# Side-chain changes in a nanobody directed at a Flavobacterium PrcB family protein

A surface built from strands, helices and loops poses a mixed chemical problem. Its hydrophobic side chains need cover from water, while any polar group buried alongside them needs a new hydrogen-bonding partner. Here that surface belonged to a protease complex subunit PrcB family protein from Flavobacterium, and the binder was a 126-residue nanobody. All structures and binding effects were predicted by computation, and none was measured.

Target sequence: MKQIITILSILLLLTSCSNDEQEETAVTFSVIAQDDQFNGDYNNPKINLVINNEAEWNTLKEKMSSYSVSTLKETEIDFTKYQIIAVFDEIRMSSGYSIEVTKVAENEHNRFVQIENFNPGGLSSIITQPFQIIKVSRSAKTVVFQQ

Starting nanobody: QVQLVESGGGPVEAGGSLRLSCAASGRTSSIGAMAWFRQAPGKEREFLSVLIRLLGTTSIADSVKGRFTMSRDPAKITVYLQMNGLKPEDTAVYYCAADTTYTAQGSENPGTYEDWGQGTQVTVSS

Modelled complex:
């Protein structure tokens, strides 16, 4: 008993500087929308959202322009089976920027969402806000965004 | 960084009302959420309410629902906490907090907020 507690304490100290939940399991997800024209409000923040119910989903859809709503591959989500993750870049001064979730993984306590920004070079000087919306299995785990 | 300044605290009689304000300045474009917390003597910080900037939604803790309301000034980076029906148990230092990297799941956790005001004292007498 005492040696087991000591070993666990030492292991926790050794892993304090690393994200050492070693046995992550990949989680599949589907992309519902990805674009750079969300709603034309250029005071919108950079933000990452986890949407777990219909009321929050409806609130997000109400903020979308008619164009951005038209990009949704699904408009009705069964929140007894799924959750929605929406990632929003900062406001950009040109086209050519994008943001996407590249990986979802989880351990027994956390779901990790890896986000990447891409800038392949914009062709027009318009103001944009890159975003992506994904659907993933419902989970009560804490979501941790990694970027 | 973001600077937060609370105001509107002070003494109030039980049953009375106060409106707290929190004005943000500095790099305010990075603010994704603003929240109210309070801390009574000898207690941990207690979540009261949060406003999520992109959605424009607010949520409020069950312990104060029906008495406290959070709102914002649409023309400014300023949030308010309207407190009605105050009780001696509401005596605390009230804090405003801002998150520049907000996630919806961490909004009640004080550790998710990077910037804090200095606090404003509310004292409710019987």
């Amino acid at each position: 008993m005492k040696q087991i507690i000591t070993i666990l304490s030492i292991l926790l100290l050794l892993t304090s500087c690393s994200n050492d939940e070693q046995e992550e399991t990949a989680v599949t997800f589907s992309v519902i929308a990805q674009d750079d024209q969300f709603n034309g409000d250029y005071n919108n923040p950079k933000i990452n959202l986890v949407i777990n119910n219909e009321a929050e989903w409806n609130t997000l859809k109400e903020k979308m322009s008619s164009y951005s709503v038209s990009t949704l591959k699904e408009t009705e989500i069964d929140f007894t089976k799924y959750q929605i993750i929406a990632v929003f870049d900062e406001i950009r001064m040109s086209s050519g920027y994008s943001i996407e979730v590249t990986k979802v993984a989880e351990n027994e306590h956390n779901r990790f969402v890896q986000i990447e920004n891409f800038n392949p070079g914009g062709l027009s000087s318009i103001i944009t806000q890159p975003f992506q919306i994904i659907k993933v299995s419902r989970s009560a785990k804490t979501v941790v965004f990694q970027q | 960084q973001v600077q937060l300044v609370e105001s509107g605290g002070g003494p109030v009689e039980a049953g009375g009302s106060l409106r707290l304000s929190c004005a943000a300045s500095g790099r305010t474009s990075s603010i994704g959420a603003m929240a109210w917390f309070r801390q009574a003597p000898g207690k941990e910080r207690e979540f009261l309410s949060v406003l999520i900037r992109l959605l424009g939604t607010t949520s409020i803790a069950d312990s104060v629902k029906g008495r406290f309301t959070m709102s914002r000034d649409p023309a400014k980076i300023t949030v308010y906490l309207q407190m009605n029906g105050l009780k001696p148990e509401d005596t605390a230092v009230y804090y405003c907090a801002a998150d520049t990297t907000y996630t919806a799941q961490g909004s009640e956790n004080p550790g998710t907020y990077e910037d804090w005001g200095q606090g404003t004292q509310v004292t409710v007498s019987s």

Numbering is sequential along each chain, without an antibody scheme. Initially, the binder's CDR2 lay against target residues N43 to L49 and helix residues T59 and L60, while CDR3 reached strand residues V50, V143 and F145. Each mutant was made from, and compared with, the best design so far, called the incumbent. All changes were to the binder.

## S to H at position 29, L to Q at 55, T to A at 57, T to D at 103

The predicted outcome of these changes was a greatly destabilized complex, and the incumbent stayed. The mutant could not be placed reliably. Binder L55 had covered target L49, T59 and L60, with T57 also against T59. A polar glutamine may suit that largely hydrophobic patch poorly, although no change was isolated.

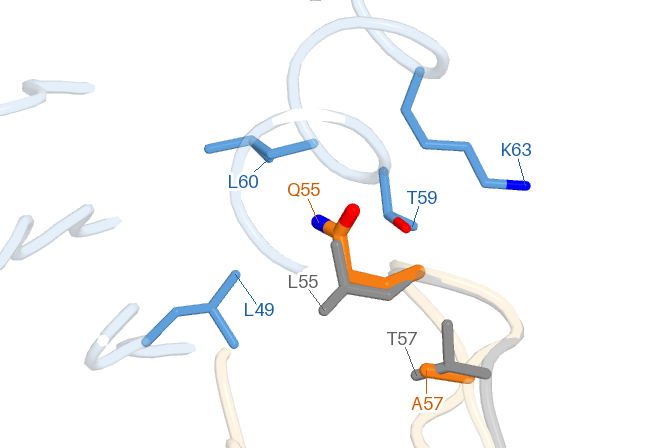
L to Q at 55 and T to A at 57, overlaid on the incumbent's pose near target L49, T59, L60 and K63, with old side chains gray, new ones orange and target residues blue. In every panel, a dashed line is a polar contact in that particular model; the text counts only contacts that most of the models share.

## A to S at position 104

This CDR3 mutant was predicted to bind better and became the incumbent. Alanine had only grazed target N48 and V50, whereas serine formed a hydrogen bond to the V50 backbone. The hydroxyl probably helped by satisfying a polar group on the strand while adding little bulk.

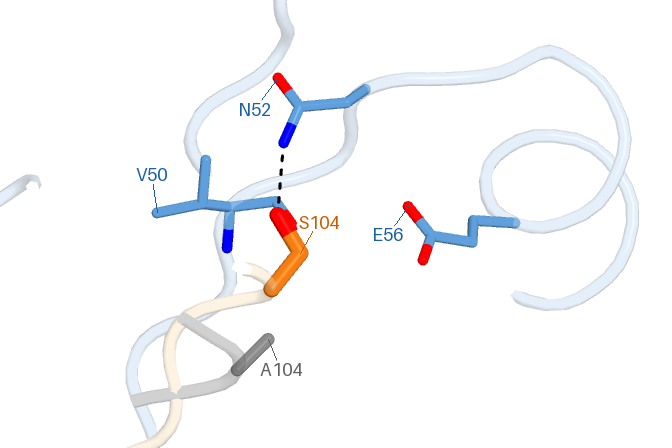
A to S at 104, with target V50, N52 and E56.

## S to D at position 30, I to F at 52

These changes sharply reduced predicted binding and were discarded. No dependable pose emerged. Binder S30 had lacked a steady contact, and I52 had only brushed target I47 and L49. A phenyl ring might have crowded CDR2, but the contacts did not establish a cause.

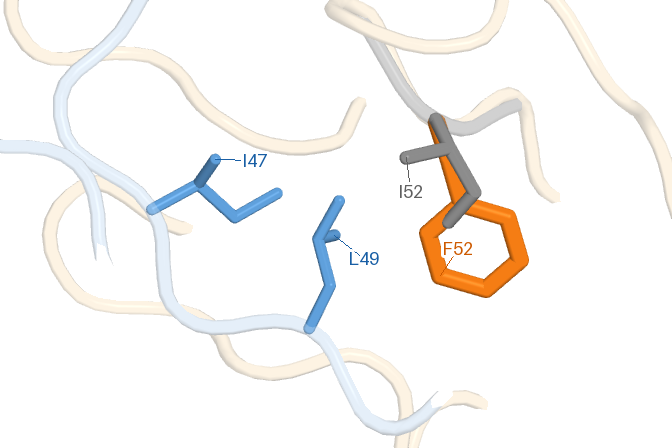
I to F at 52, with target I47 and L49.

## R to W at position 53, L to D at 55, T to Y at 101, Y to L at 102

This mutant's predicted affinity seemed far lower than the incumbent's, and it was dropped with its pose unresolved. Binder R53 had hydrogen-bonded to the backbone of target N43, and Y102 had rested on target I47 while pairing backbones with N48. Both side chains were replaced, and aspartate put a charge where L55 had covered the target's leucines. Any of these could have contributed.

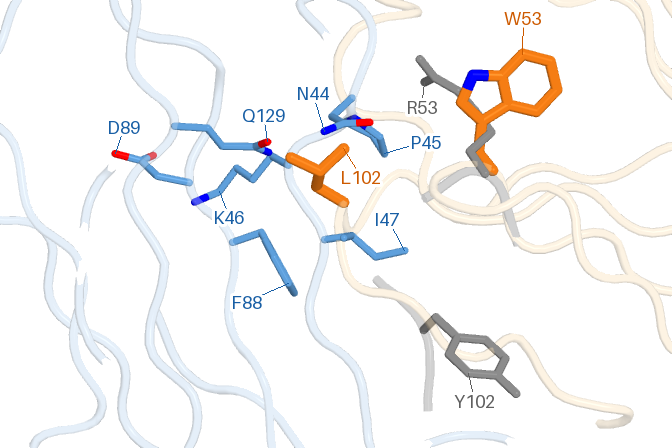
Y to L at 102 and R to W at 53, overlaid on the incumbent's pose near target N44, P45, I47 and F88.

## S to G at position 29, Y to G at 102, T to E at 112

Together these changes destabilized the modelled complex, so the incumbent remained. Binder G102 still paired with the backbone of target N48, but had no side chain to cover I47. Binder S104 lost its bond to target V50, and Q105 replaced T103 against target F145. With positions 29 and 112 making little or no contact, the missing ring and glycine's flexibility were plausible causes.

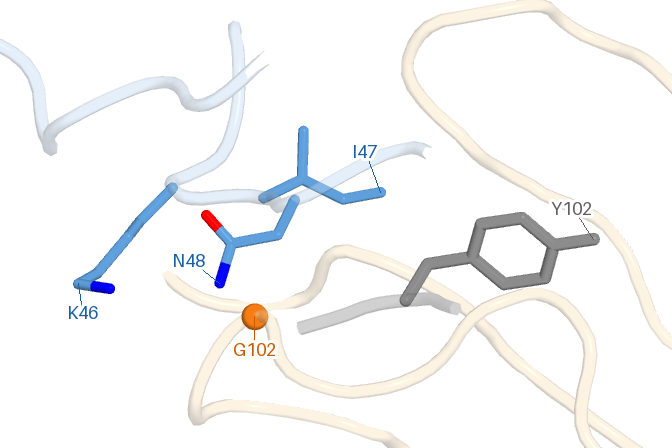
Y to G at 102, with the earlier binder overlaid on the new pose beside target K46, I47 and N48.

## S to T at position 30, L to E at 54, Y to F at 102

This mutant was expected to bind far worse and was set aside. Its placement was uncertain. Binder L54 had nestled among target F38, P45, I47 and F88, where a carboxylate would give up water with little compensation. That was the likeliest explanation, though the simultaneous loss of the hydroxyl at 102 could not be excluded.

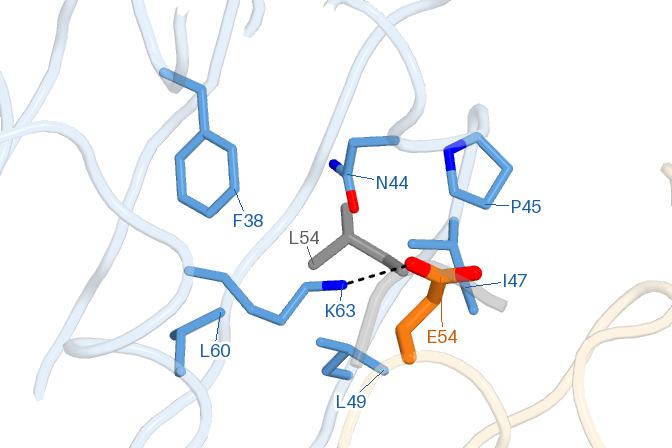
L to E at 54, with target F38, N44, P45 and I47.

## G to D at position 32, S to G at 104

This pair improved predicted binding and was carried forward. In CDR1, D32 lay against target I47, which glycine had scarcely reached. The serine's bond to target V50 disappeared, but binder T103 now paired with that backbone. Binder L55 lost target T59, and Y102 lost target I47 and N48. The net gain may have reflected a resettling of CDR3, and neither change could claim it alone.

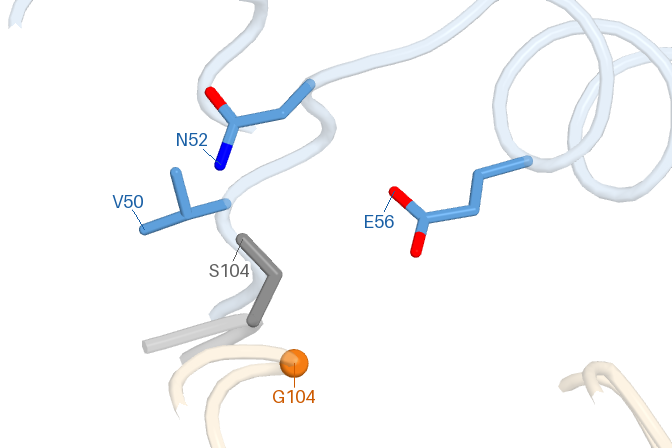
S to G at 104, with target V50, N52 and E56.

## T to D at position 103

The computed affinity of this mutant appeared higher, making it the incumbent. Like threonine, aspartate paired backbones with target V50 and touched F145. The new contacts lay elsewhere, between binder L54 and target F38 and between binder Y102 and target L49, suggesting an indirect benefit. The same change had appeared in the first mutant, so a losing combination could contain a change useful in another setting.

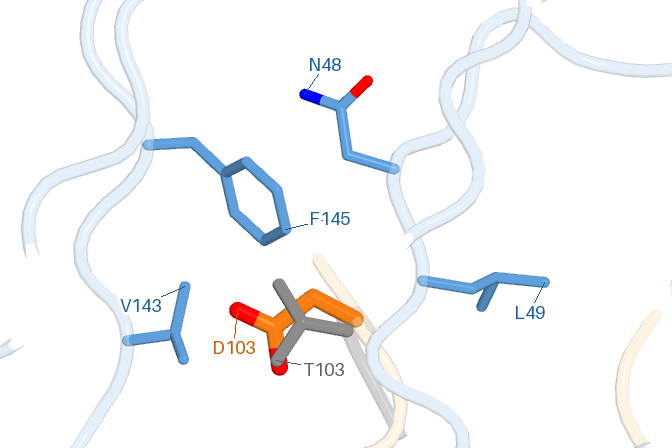
T to D at 103, with target N48, L49, V143 and F145.

## D to A at position 32

The computed outcome was a large destabilization of the complex, and the incumbent kept its aspartate. Alanine touched both target P45 and I47, but binder D103 lost its backbone bond to target V50, Q105 lost V50, and L55 lost target K63. A reasonable local fit thus seemed to come at the expense of distant contacts.

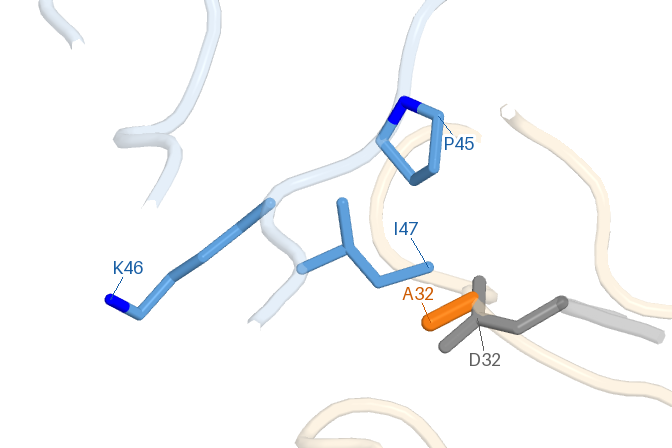
D to A at 32, with target P45, K46 and I47.

## D to A at position 32, T to G at 100, G to S at 104

This mutant was predicted to bind better and replaced the incumbent. The pose shifted, with A32 still against target I47. Binder G100 paired backbones with target N48, where threonine had made no steady contact, and S104 hydrogen-bonded to target E56. Binder S29 gained a backbone bond to target K46, and T101 met target N48 and F145, although CDR2 lost some packing.

Glycine may have freed CDR3 to follow the strand more closely. Since alanine at 32 had been costly alone, its effect evidently depended on the accompanying changes.

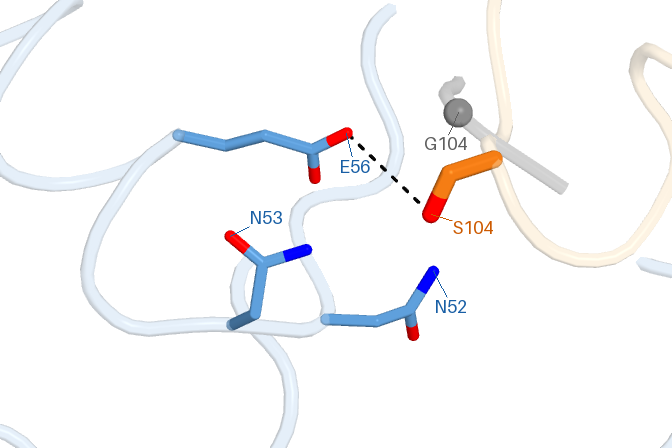
G to S at 104, with the earlier binder overlaid on the new pose beside target N52, N53 and E56.

## T to V at position 101, Q to G at 105, N to R at 109

These CDR3 changes greatly reduced predicted binding and were not retained. Binder Q105 had lain against target N52 and hydrogen-bonded to the S139 backbone, whereas glycine only skimmed N52. Binder V101 kept target F145 but lost N48, and R109 found no steady partner. Removal of the glutamine plausibly outweighed the contacts gained by binder Y102 and S104.

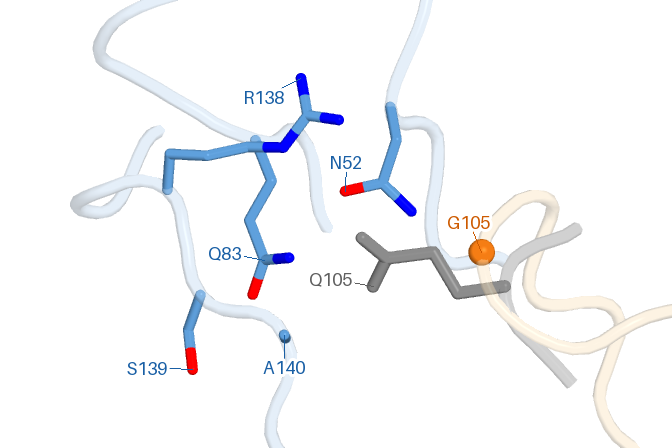
Q to G at 105, with target N52, Q83, R138, S139 and A140.

## T to S at position 101, Y to N at 102

The modelled affinity appeared far lower for this mutant, leaving the incumbent in place. Binder Y102 had paired with the backbones of target N48 and V50, covered L49 and hydrogen-bonded to E56. In a shifted pose, asparagine kept only N48 of these and turned toward target K46 and Q147, while binder S101 lost steady contact.

The backbone bonds of binder S29 and G100 also vanished, and binder R72 approached the like-charged target K63. The smaller side chains apparently could not hold the loop in register.

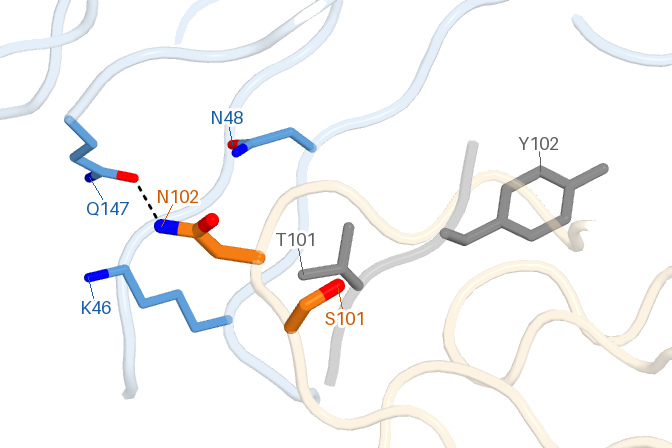
Y to N at 102 and T to S at 101, with the earlier binder overlaid on the new pose beside target K46, N48 and Q147.

## D to F at position 103, Q to W at 105

The predicted outcome of introducing both aromatics was a much less stable complex, and they were rejected. Binder F103 touched target V50 and V143, and W105 spread over target N52 and R138 to A140. However, the hydrogen bonds from D103 to target N52 and from Q105 to target S139 were gone, and binder Y102 left target L49. Broader contact apparently did not replace polar complementarity.

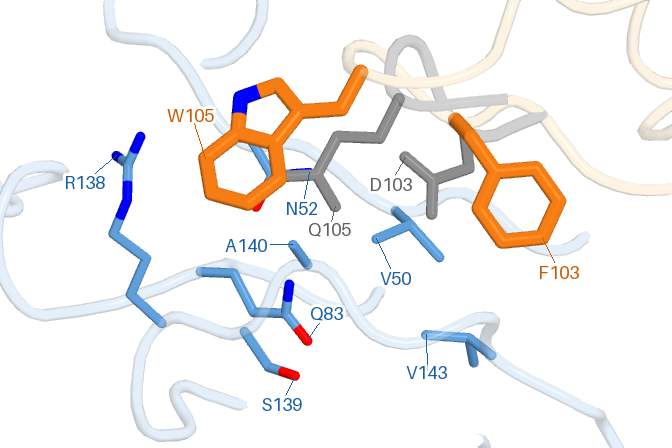
Q to W at 105 and D to F at 103, with target V50, N52, R138, S139, A140 and V143.

## A to V at position 33, T to V at 101

This mutant bound better in the prediction and became the incumbent. Binder V101 gave up target N48 but kept F145, whose ring may prefer a methyl to threonine's hydroxyl. Position 33 made no steady contact with either side chain, so any contribution from it was presumably indirect. The two effects could not be separated.

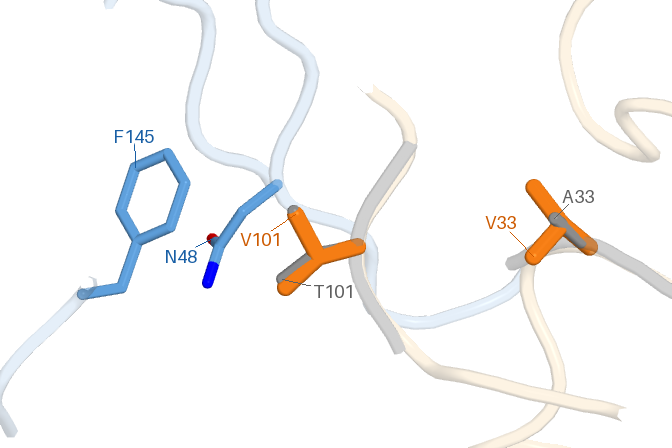
T to V at 101 and A to V at 33, with target N48 and F145.

## R to P at position 27, D to I at 103, S to N at 104

These changes severely reduced computed binding and were abandoned. The model found no convincing pose. Binder D103 and S104 had both hydrogen-bonded to target N52, which an isoleucine side chain cannot do and a longer asparagine might do poorly. Proline could also have distorted CDR1, although R27 had only grazed target E90.

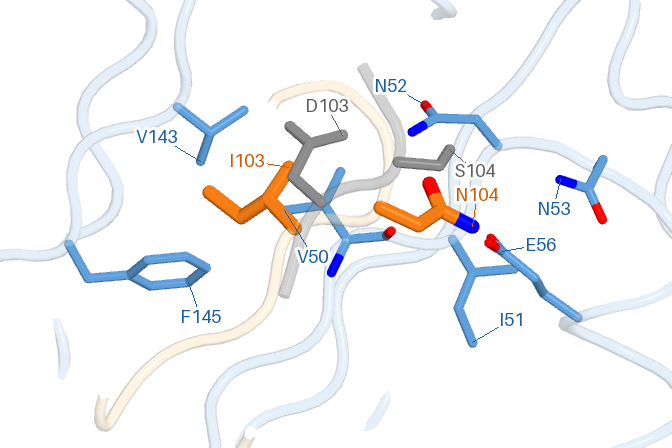
S to N at 104 and D to I at 103, overlaid on the incumbent's pose near target V50, N52 and E56.

## L to K at position 54, L to I at 55, Y to W at 102, S to N at 104

This mutant's expected affinity seemed far below that of the incumbent, which was kept. Its orientation remained undetermined. Lysine brought a charge to the position facing target F38, I47 and F88, isoleucine altered the shape against target T59 and L60, and tryptophan enlarged the residue between target L49 and E56. With the serine that bonded to target N52 also replaced, no single cause could be assigned.

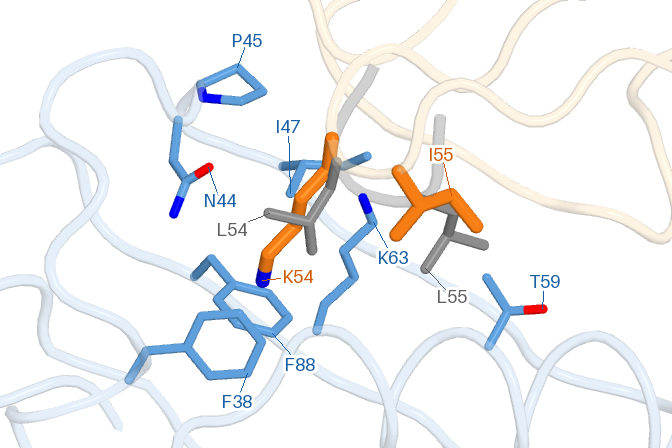
L to K at 54 and L to I at 55, overlaid on the incumbent's pose near target F38, I47, T59 and F88.

## G to N at position 106

This change left the predicted stability of the complex essentially unaltered, and the incumbent stood. Asparagine brushed target T142, where glycine had made no steady contact, while binder Y102 lost its hydrogen bond to target E56. This peripheral position seemed tolerant of a polar side chain.

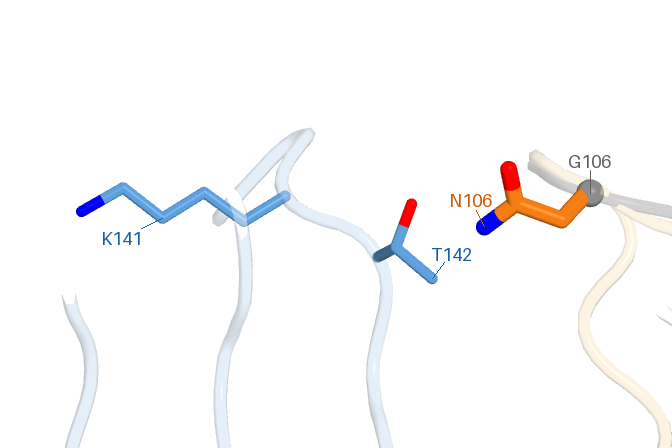
G to N at 106, with target K141 and T142.

## I to T at position 31, I to V at 52, G to N at 106, N to R at 109

This mutant was computed to bind better and was adopted. The changed residues did little directly: T31 made no steady contact, V52 grazed target I47 and L49 as isoleucine had, and N106 and R109 brushed target T142. Binder Y102 again lost its bond to target E56, but A32 and L54 gained target P45, and L55 regained target L49. Smaller side chains at 31 and 52 may have let the neighbouring loops settle closer.

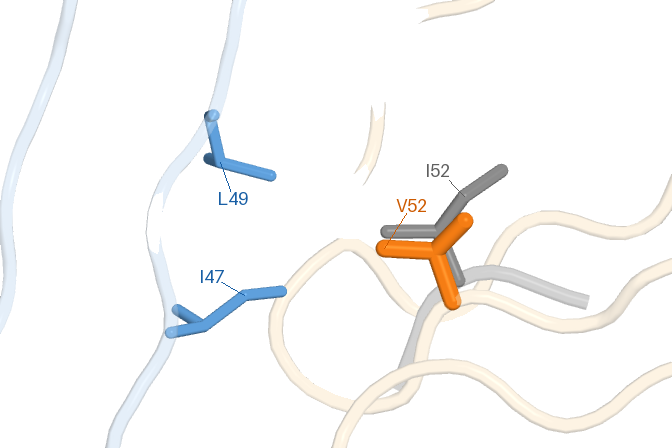
I to V at 52, with target I47 and L49.

## What the predictions favor at this site

That mutant was the best design overall, with a confidently modelled interface and far better predicted binding than the start.

Final nanobody: QVQLVESGGGPVEAGGSLRLSCAASGRTSSTAVMAWFRQAPGKEREFLSVLVRLLGTTSIADSVKGRFTMSRDPAKITVYLQMNGLKPEDTAVYYCAADGVYDSQNSERPGTYEDWGQGTQVTVSS

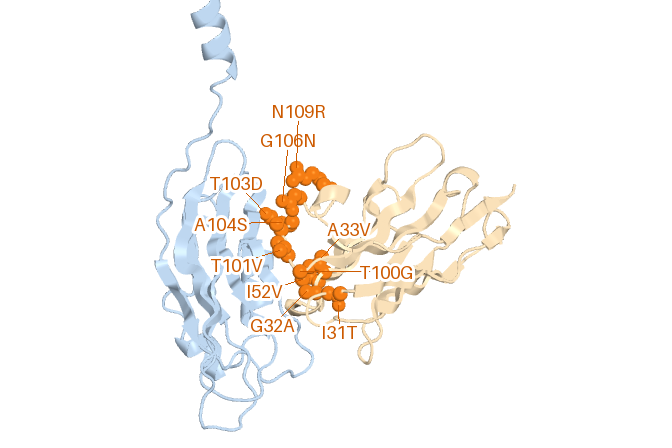
The final complex, with the target pale blue, the binder pale orange and side chains that differ from the start as orange spheres.

The predictions favored hydrophobic cover from CDR2, with binder L54 among target F38, P45, I47 and F88, and L55 against target L49, T59 and L60. Beside them, binder R53 bonded to the backbone of target N43, and a small A32 covered P45 and I47.

They also favored backbone pairing, from binder S29, G100 and Y102 to target K46, N48 and V50. Glycine suited position 100, valine at 101 met target F145, and tyrosine at 102 covered target L49. Further along CDR3, polar side chains were preferred: D103 and Q105 for target N52, Q105 also for the S139 backbone, and S104 for target E56.

The predictions argued against charged or polar residues at 54 and 55, replacement of Y102, bulky hydrophobic residues at 103 and 105, and removal of the Q105 side chain. These warnings all came from combined changes, so they were provisional for any one position. The favored design kept hydrophobic cover, backbone pairing and polar contacts together.